Researcher: The surface our binder covers on the Gfa-like protein of Pseudahrensia aquimaris is mostly strands, along with a short helical stretch and some loop residues. The binder is a helical minibinder of 75 residues.

The target sequence is: MVKTGSCLCGAVKYETRGQLRPVVACHCNQCRKLTGHHMAATASLLKDFAITKDEGLKWYASSDSAKRGFCGNCGAQMFWQHNDAPHISITAGTLDDDRDIGFWGHIFCADKGHYYDIPDDQIQCNEKPADYPALKE

The starting binder is: QSLLERFAEEVREEYWDAFKSMSAEEFEREEAFETGRFAVFLRRKGLPEEEVRELKAQAEERLLEYYREAQREAQ

Computed backbone of the complex, before any changes:
Amino acid sequence: MVKTGSCLCGAVKYETRGQLRPVVACHCNQCRKLTGHHMAATASLLKDFAITKDEGLKWYASSDSAKRGFCGNCGAQMFWQHNDAPHISITAGTLDDDRDIGFWGHIFCADKGHYYDIPDDQIQCNEKPADYPALKE
Amino acid sequence: QSLLERFAEEVREEYWDAFKSMSAEEFEREEAFETGRFAVFLRRKGLPEEEVRELKAQAEERLLEYYREAQREAQ
């Protein structure tokens, strides 16, 4: 499966060639601060992922073990990467075509904003669950 | 063997036969993907952005050289 995506202004572009994890919405405090709501992301294995245009690309070290990629020109939050993980998270809204990407559910809901509700038929976890739909190498 | 040499050798082994018949447009797409993937790998290794940019540019030059060589051999 080949997918492409970009930030708003086009200064950061990517391509994936392989399986994408179903979308997971993260409600943790960092994700809320960075996006203004929650961060809904798919993921790709690093072996299947390329940043094909990077002139706008910036990185923010969000912890000792993870960094977040964004476009320095338009501000789009694009990537989350744990230092040693074989995969990278990609904000789902940056995909050019998301029609065959599924949705898994919500994590870190203990930190969720109070101004909205999540439908009862969607998976809602207070933390990161043991059955998290991680990509296999 | 340097990270660049290892990458270049792997791409040459995988793409040589395809490069012989690949259009310039198709080559540009494959080059962008492979060098973009190389840059992601370099960042994961902890290399500073200056070095990532330089090595990526060198990888682009190497792939173009291989593509042109394969095209000449196919004539």

Modeller: All the structures and outcomes here are computed predictions, with no experimental check. Each design changes the binder's parent sequence, meaning the best one so far, and is compared with it.

Researcher: Take leucine in place of both Arg29 and Ala32, on the binder's second helix. Arg29 forms a salt bridge with target Glu15, near the like-charged target Arg17, and Ala32 rests on target Thr52. Beneficial, detrimental or neutral?

Modeller: Detrimental, by prediction. The binder has no reliable placement. Losing the salt bridge may outweigh relieving the repulsion, or position 32 may be crowded.

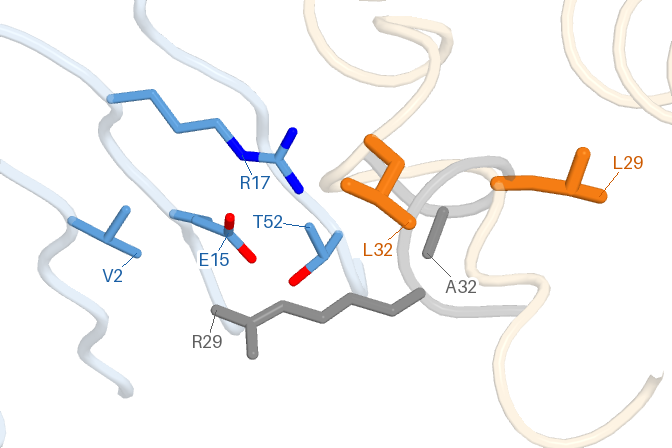
Leucines in place of Arg29 and Ala32, overlaid on the parent pose, with old side chains gray, new ones orange, and target Glu15, Arg17 and Thr52 blue. In every panel, a dashed line is a polar contact in that particular model; the description keeps to bonds found in a majority of the models.

Researcher: Does tryptophan in place of Arg29, with tyrosine in place of Phe33, improve, impair or maintain binding? Arg29 pairs with target Glu15, while Phe33 lies across target Glu15, Arg17, Asp48 and Ala50.

Modeller: It is predicted to impair binding, and no clear arrangement emerges. Tryptophan cannot supply the charge pair, and tyrosine's hydroxyl may be awkward to bury. Either could be responsible.

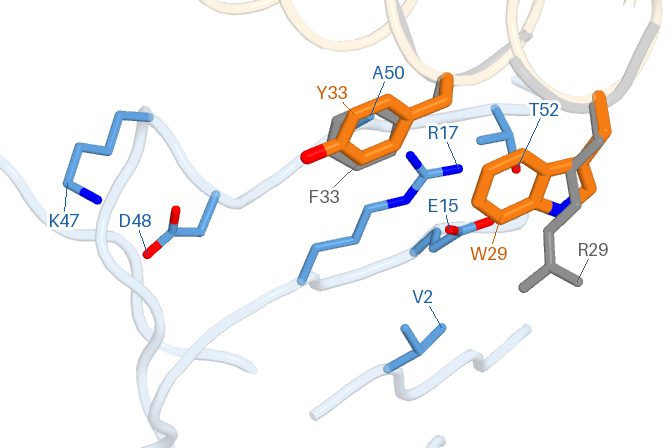
Tryptophan in place of Arg29 and tyrosine in place of Phe33, overlaid on the parent pose near target Glu15, Arg17, Asp48 and Ala50.

Researcher: Rank glutamine in place of Arg37, plus valine in place of Arg44, against the parent sequence. Arg37 grazes target Leu46, Lys47, Phe49 and Ala50. Arg44 leans on target Leu46 and hydrogen-bonds to the target backbone at Asp84 and Ala85.

Modeller: They look equivalent in the prediction, so the parent sequence stays. Gln37 hydrogen-bonds to the backbone of target Lys47, while Val44 only brushes target Leu46 and Gln81. A gain may be offsetting a loss.

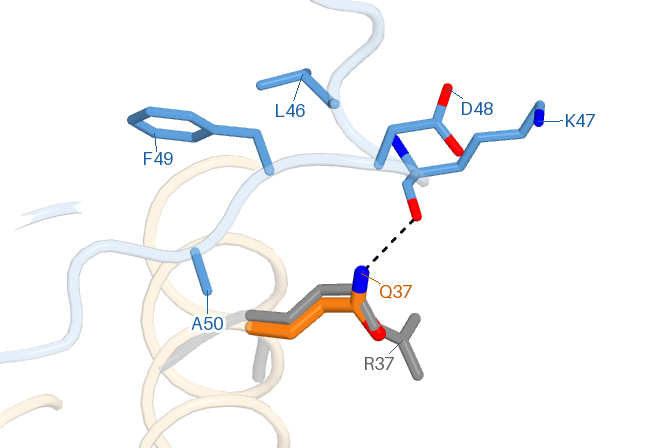
Glutamine in place of Arg37, beside target Leu46 through Ala50.

Researcher: Gly36 sits just within reach of target Ala50 and Ile51. With leucine in its place, does the binder retain less affinity?

Modeller: Yes, less is predicted, and its position becomes uncertain. Having no side chain probably lets the helix approach that strand more closely than leucine allows.

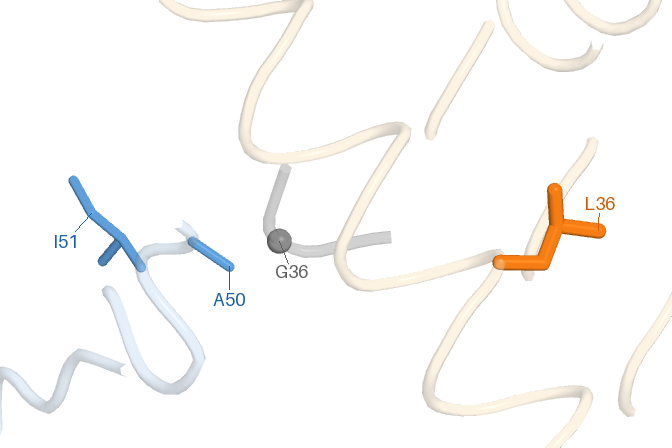
Leucine in place of Gly36, overlaid on the parent pose beside target Ala50 and Ile51.

Researcher: How would you label alanine in place of Glu30 with lysine in place of Arg37? Glu30 makes a salt bridge with target Arg17, and Arg37 skims the target around Lys47.

Modeller: Detrimental, as modelled, with no dependable contacts to read. Lysine preserves its position's charge, so I suspect the lost salt bridge, though neither change is isolated.

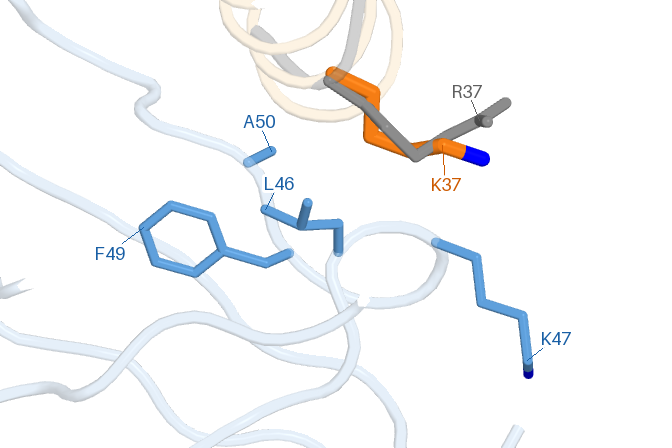
Lysine in place of Arg37, near target Leu46, Lys47, Phe49 and Ala50.

Researcher: Estimate the effect of valine in place of Ala32 and isoleucine in place of Phe33. The old residues cover target Thr52 and the patch around target Ala50.

Modeller: They are expected to impair binding. The complex has no well-defined geometry. Both new side chains branch near the backbone, which helices tend to disfavor, and isoleucine may not cover the patch as a flat ring does.

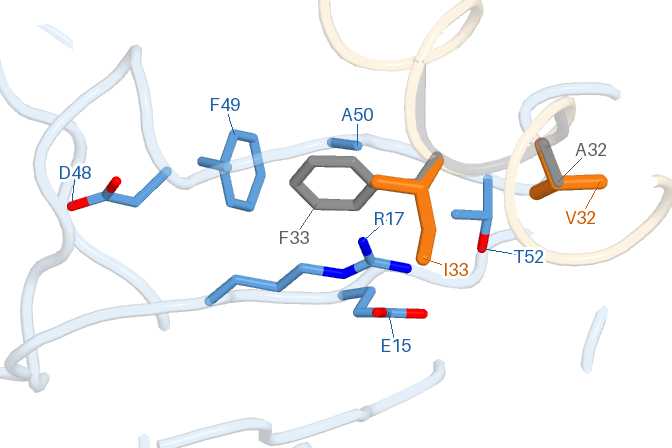
Valine in place of Ala32 and isoleucine in place of Phe33, overlaid on the parent pose near target Glu15, Arg17, Ala50 and Thr52.

Researcher: Consider asparagine in place of Arg44, which meets target Leu46 and the backbone of target Asp84 and Ala85. Which binds more strongly, this design or the parent sequence?

Modeller: This design is predicted to be stronger and becomes the parent sequence. Asn44 keeps those contacts, and the backbone of binder Arg43 gains a hydrogen bond to target Lys67. A short amide may serve the same loop with less flexibility to give up.

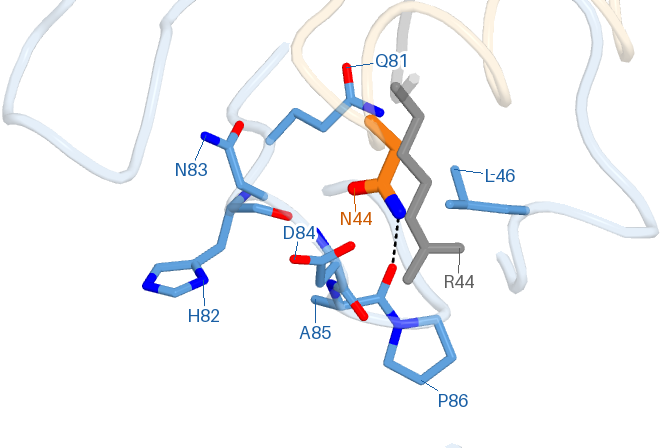
Asparagine in place of Arg44, with target Leu46 and Gln81 through Pro86.

Researcher: Ala32 now only grazes target Thr52, while Arg37 rests against target Lys47, Phe49 and Ala50. Does leucine in place of Ala32, with glycine in place of Arg37, leave less affinity?

Modeller: Yes, computed affinity falls, and the binder finds no convincing seat. Glycine removes side-chain packing and can loosen a helix, while leucine may be too bulky.

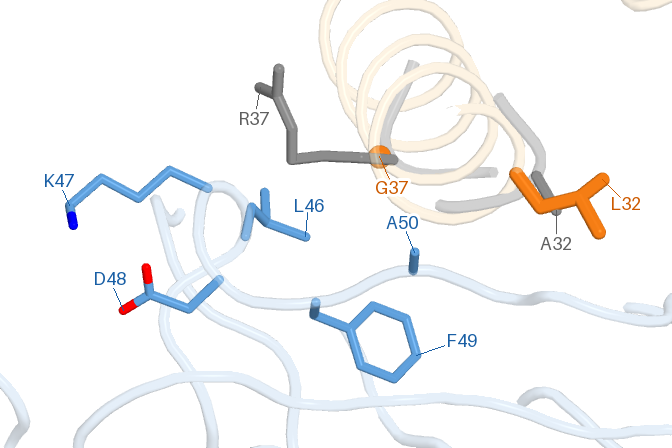
Leucine in place of Ala32 and glycine in place of Arg37, with target Leu46 through Ala50.

Researcher: Choose a label for methionine in place of Phe33 alone, the ring over target Glu15, Arg17, Asp48 and Ala50.

Modeller: Strongly detrimental in the prediction, with no reliable placement. Here position 33 is isolated. Charged side chains have carbon stems that offer a packing surface, and a broad, rigid ring probably covers these better than a flexible chain.

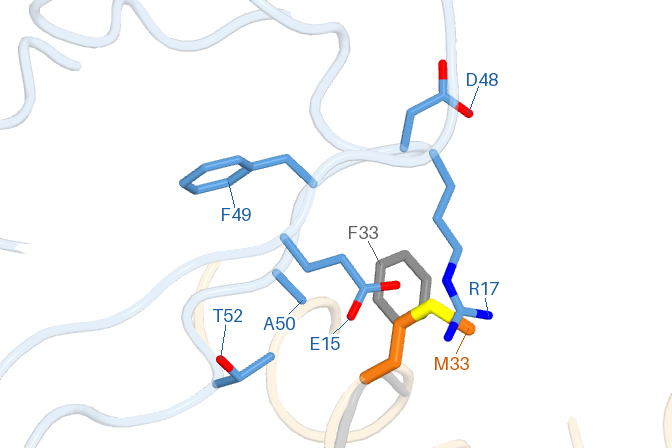
Methionine in place of Phe33, overlaid on the parent pose near target Glu15, Arg17, Asp48 and Ala50.

Researcher: What do you expect from leucine in place of Asn44 and arginine in place of Lys56? Asn44 contacts target Leu46, Asp84 and Ala85. Lys56, on the third helix, just reaches target Asp54.

Modeller: Binding is expected to hold about level, so neither change is kept. Leu44 still meets target Leu46 but loses the loop hydrogen bonds. Arg56 forms a salt bridge with target Asp54 and hydrogen-bonds to the target backbone at Ile51 and Thr52. Meanwhile, binder Arg37 leaves target Lys47 and Ala50, and binder Arg43 loses its bond to target Lys67. The gains and losses plausibly cancel.

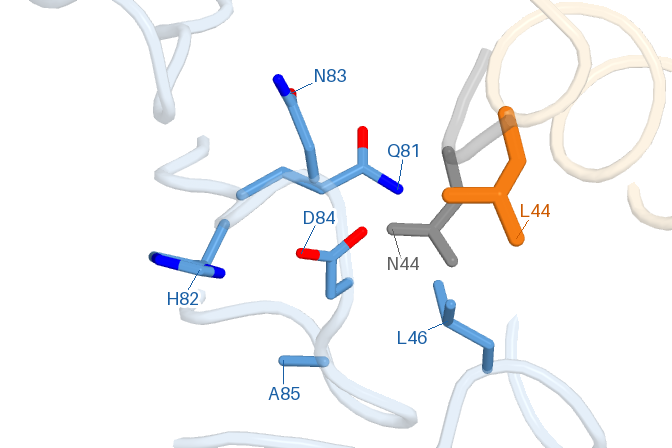
Leucine in place of Asn44, near target Leu46, Asp84 and Ala85.

Researcher: Val40 sits against target Phe49 and Ile51, with its backbone hydrogen-bonded to target Gln81. How does methionine in place of Val40 rank against the parent sequence?

Modeller: It is modelled as far stronger and joins Asn44 in the parent sequence. Met40 lies against target Phe49 and Trp59, so the longer, flexible side chain probably fits this aromatic patch better. The gain comes despite binder Arg37, Arg43 and Asn44 losing contacts with target Lys47, Lys67 and Leu46, respectively.

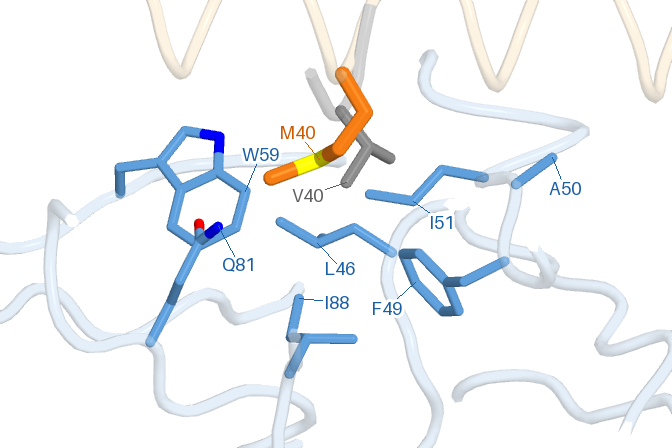
Methionine in place of Val40, among target Leu46, Phe49, Ile51 and Trp59.

Researcher: Glu31 has no lasting contact with the target. Does alanine in its place lower affinity?

Modeller: No, predicted affinity is about the same, and the parent sequence stands. Ala31 also stays clear of the target, which may explain the tolerance, although binder Arg37 gains a hydrogen bond to the backbone of target Lys47.

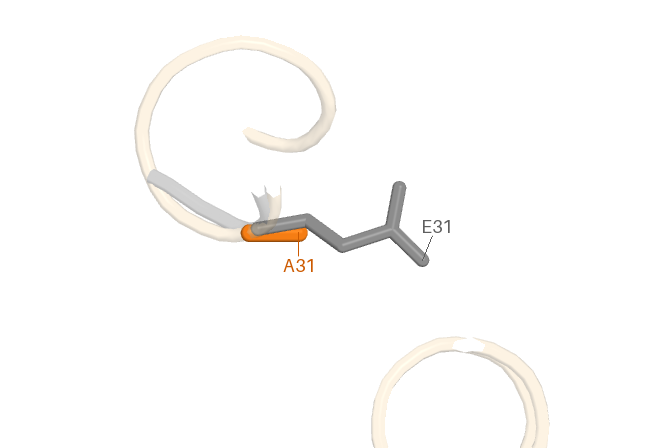
Alanine in place of Glu31, with no target residue close enough to draw.

Researcher: Is serine in place of Arg29, with glutamate in place of Arg37, beneficial, detrimental or neutral? Arg29 pairs with target Glu15, and Arg37 now rests on target Ala50.

Modeller: Severely detrimental, as computed, leaving the binding geometry unresolved. The salt bridge cannot form, and a more negative helix may be repelled by target Glu15 and Asp48. Each change's share is unknown.

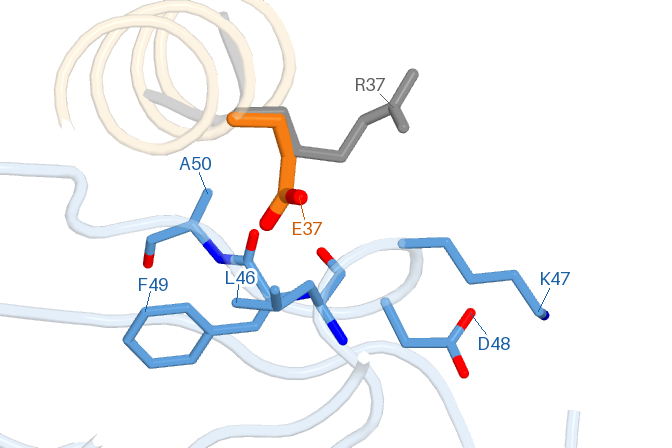
Glutamate in place of Arg37, overlaid on the parent pose beside target Leu46 through Ala50.

Researcher: Would isoleucine in place of Glu30 and glycine in place of Asn44 improve, impair or maintain binding? Glu30 pairs with target Arg17, and Asn44 currently hydrogen-bonds to target Gln81.

Modeller: They greatly impair predicted binding, and no trustworthy pose appears. Neither new residue can make those polar side-chain contacts, and glycine may weaken the helix too.

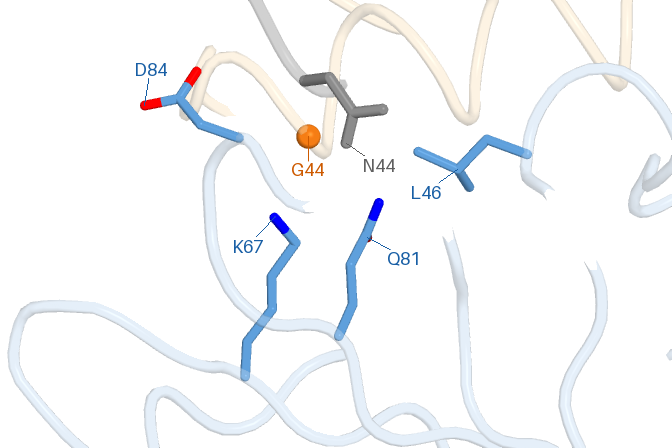
Glycine in place of Asn44, near target Leu46, Lys67, Gln81 and Asp84.

Researcher: Glu49, on the binder's third helix, hydrogen-bonds to target Trp59. Which is stronger, alanine in place of Glu49 or the parent sequence?

Modeller: The parent sequence, by a wide predicted margin. Ala49 makes no stable contact, and binder Met40 slips off target Phe49. Binder Arg37 regains target Lys47 and binder Asn44 hydrogen-bonds to target Lys67, without making up the loss. Glu49 may help hold the binder in register over the aromatic patch.

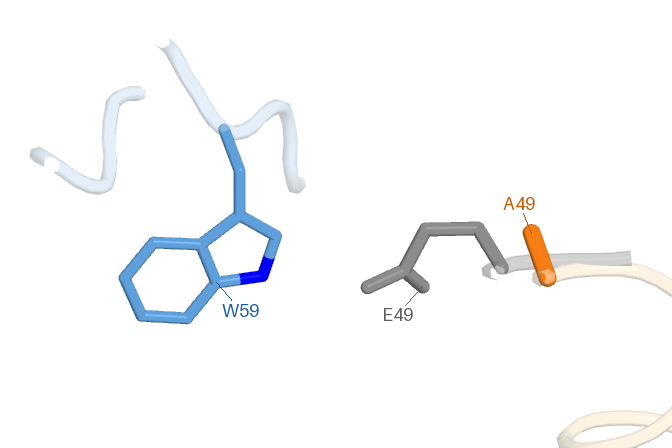
Alanine in place of Glu49, beside target Trp59.

Researcher: Take aspartate in place of Glu5, on the first helix, and glutamate in place of Arg68, on the third. Neither old residue consistently touches the target. Does this design retain less affinity?

Modeller: No, it is predicted to hold more, and both changes are kept. Neither new residue engages the target steadily, yet binder Met40 adds packing against target Leu46 and Ile51, and binder Arg37 against target Lys47. The contacts don't explain how these changes produce that shift, or which one matters.

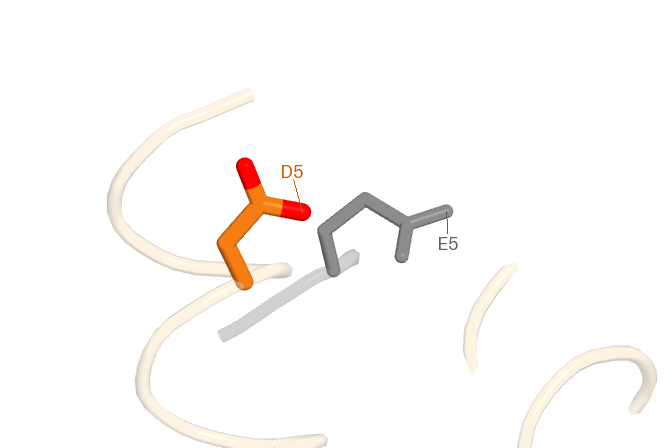
Aspartate in place of Glu5, with no target residue close enough to draw.

Researcher: Which design is best overall?

Modeller: That one, carrying Asp5, Met40, Asn44 and Glu68. It is predicted to bind far better than the start, with a confidently modelled interface.

Its sequence is: QSLLDRFAEEVREEYWDAFKSMSAEEFEREEAFETGRFAMFLRNKGLPEEEVRELKAQAEERLLEYYEEAQREAQ

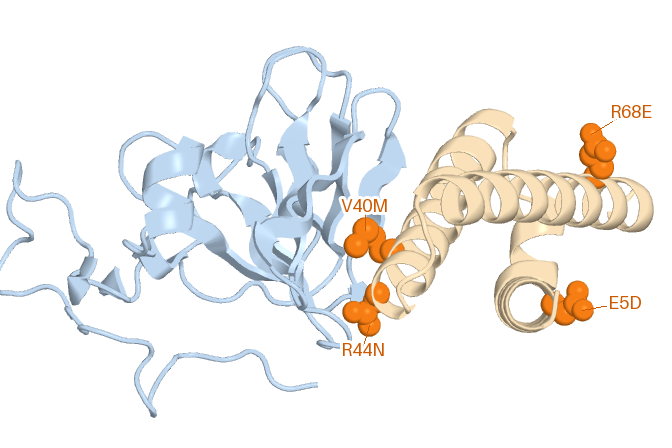
The whole final complex, with the target pale blue, the binder pale orange and side chains that differ from the start as orange spheres.

Researcher: What does this target want from a binder?

Modeller: The predictions favor a second helix with a long, flexible hydrophobic residue, Met40, on target Leu46, Phe49, Ile51 and Trp59, and an aromatic ring, Phe33, over target Ala50 and its charged neighbors. They also favor a short amide, Asn44, at the target's Asp84 loop, and a hydrogen-bond acceptor, Glu49, reaching target Trp59 from the third helix.

Salt bridges flank that core: binder Arg29 with target Glu15, binder Glu30 with target Arg17, and binder Arg43, Arg53 and Lys56 with target Asp54.

On the binder, the predictions argue against bulk at Gly36, methionine at 33 and alanine at 49. Designs that replace Arg29 or Glu30, or enlarge Ala32, also fare worse, though always with another change present. Position 31 appears to tolerate losing its charge.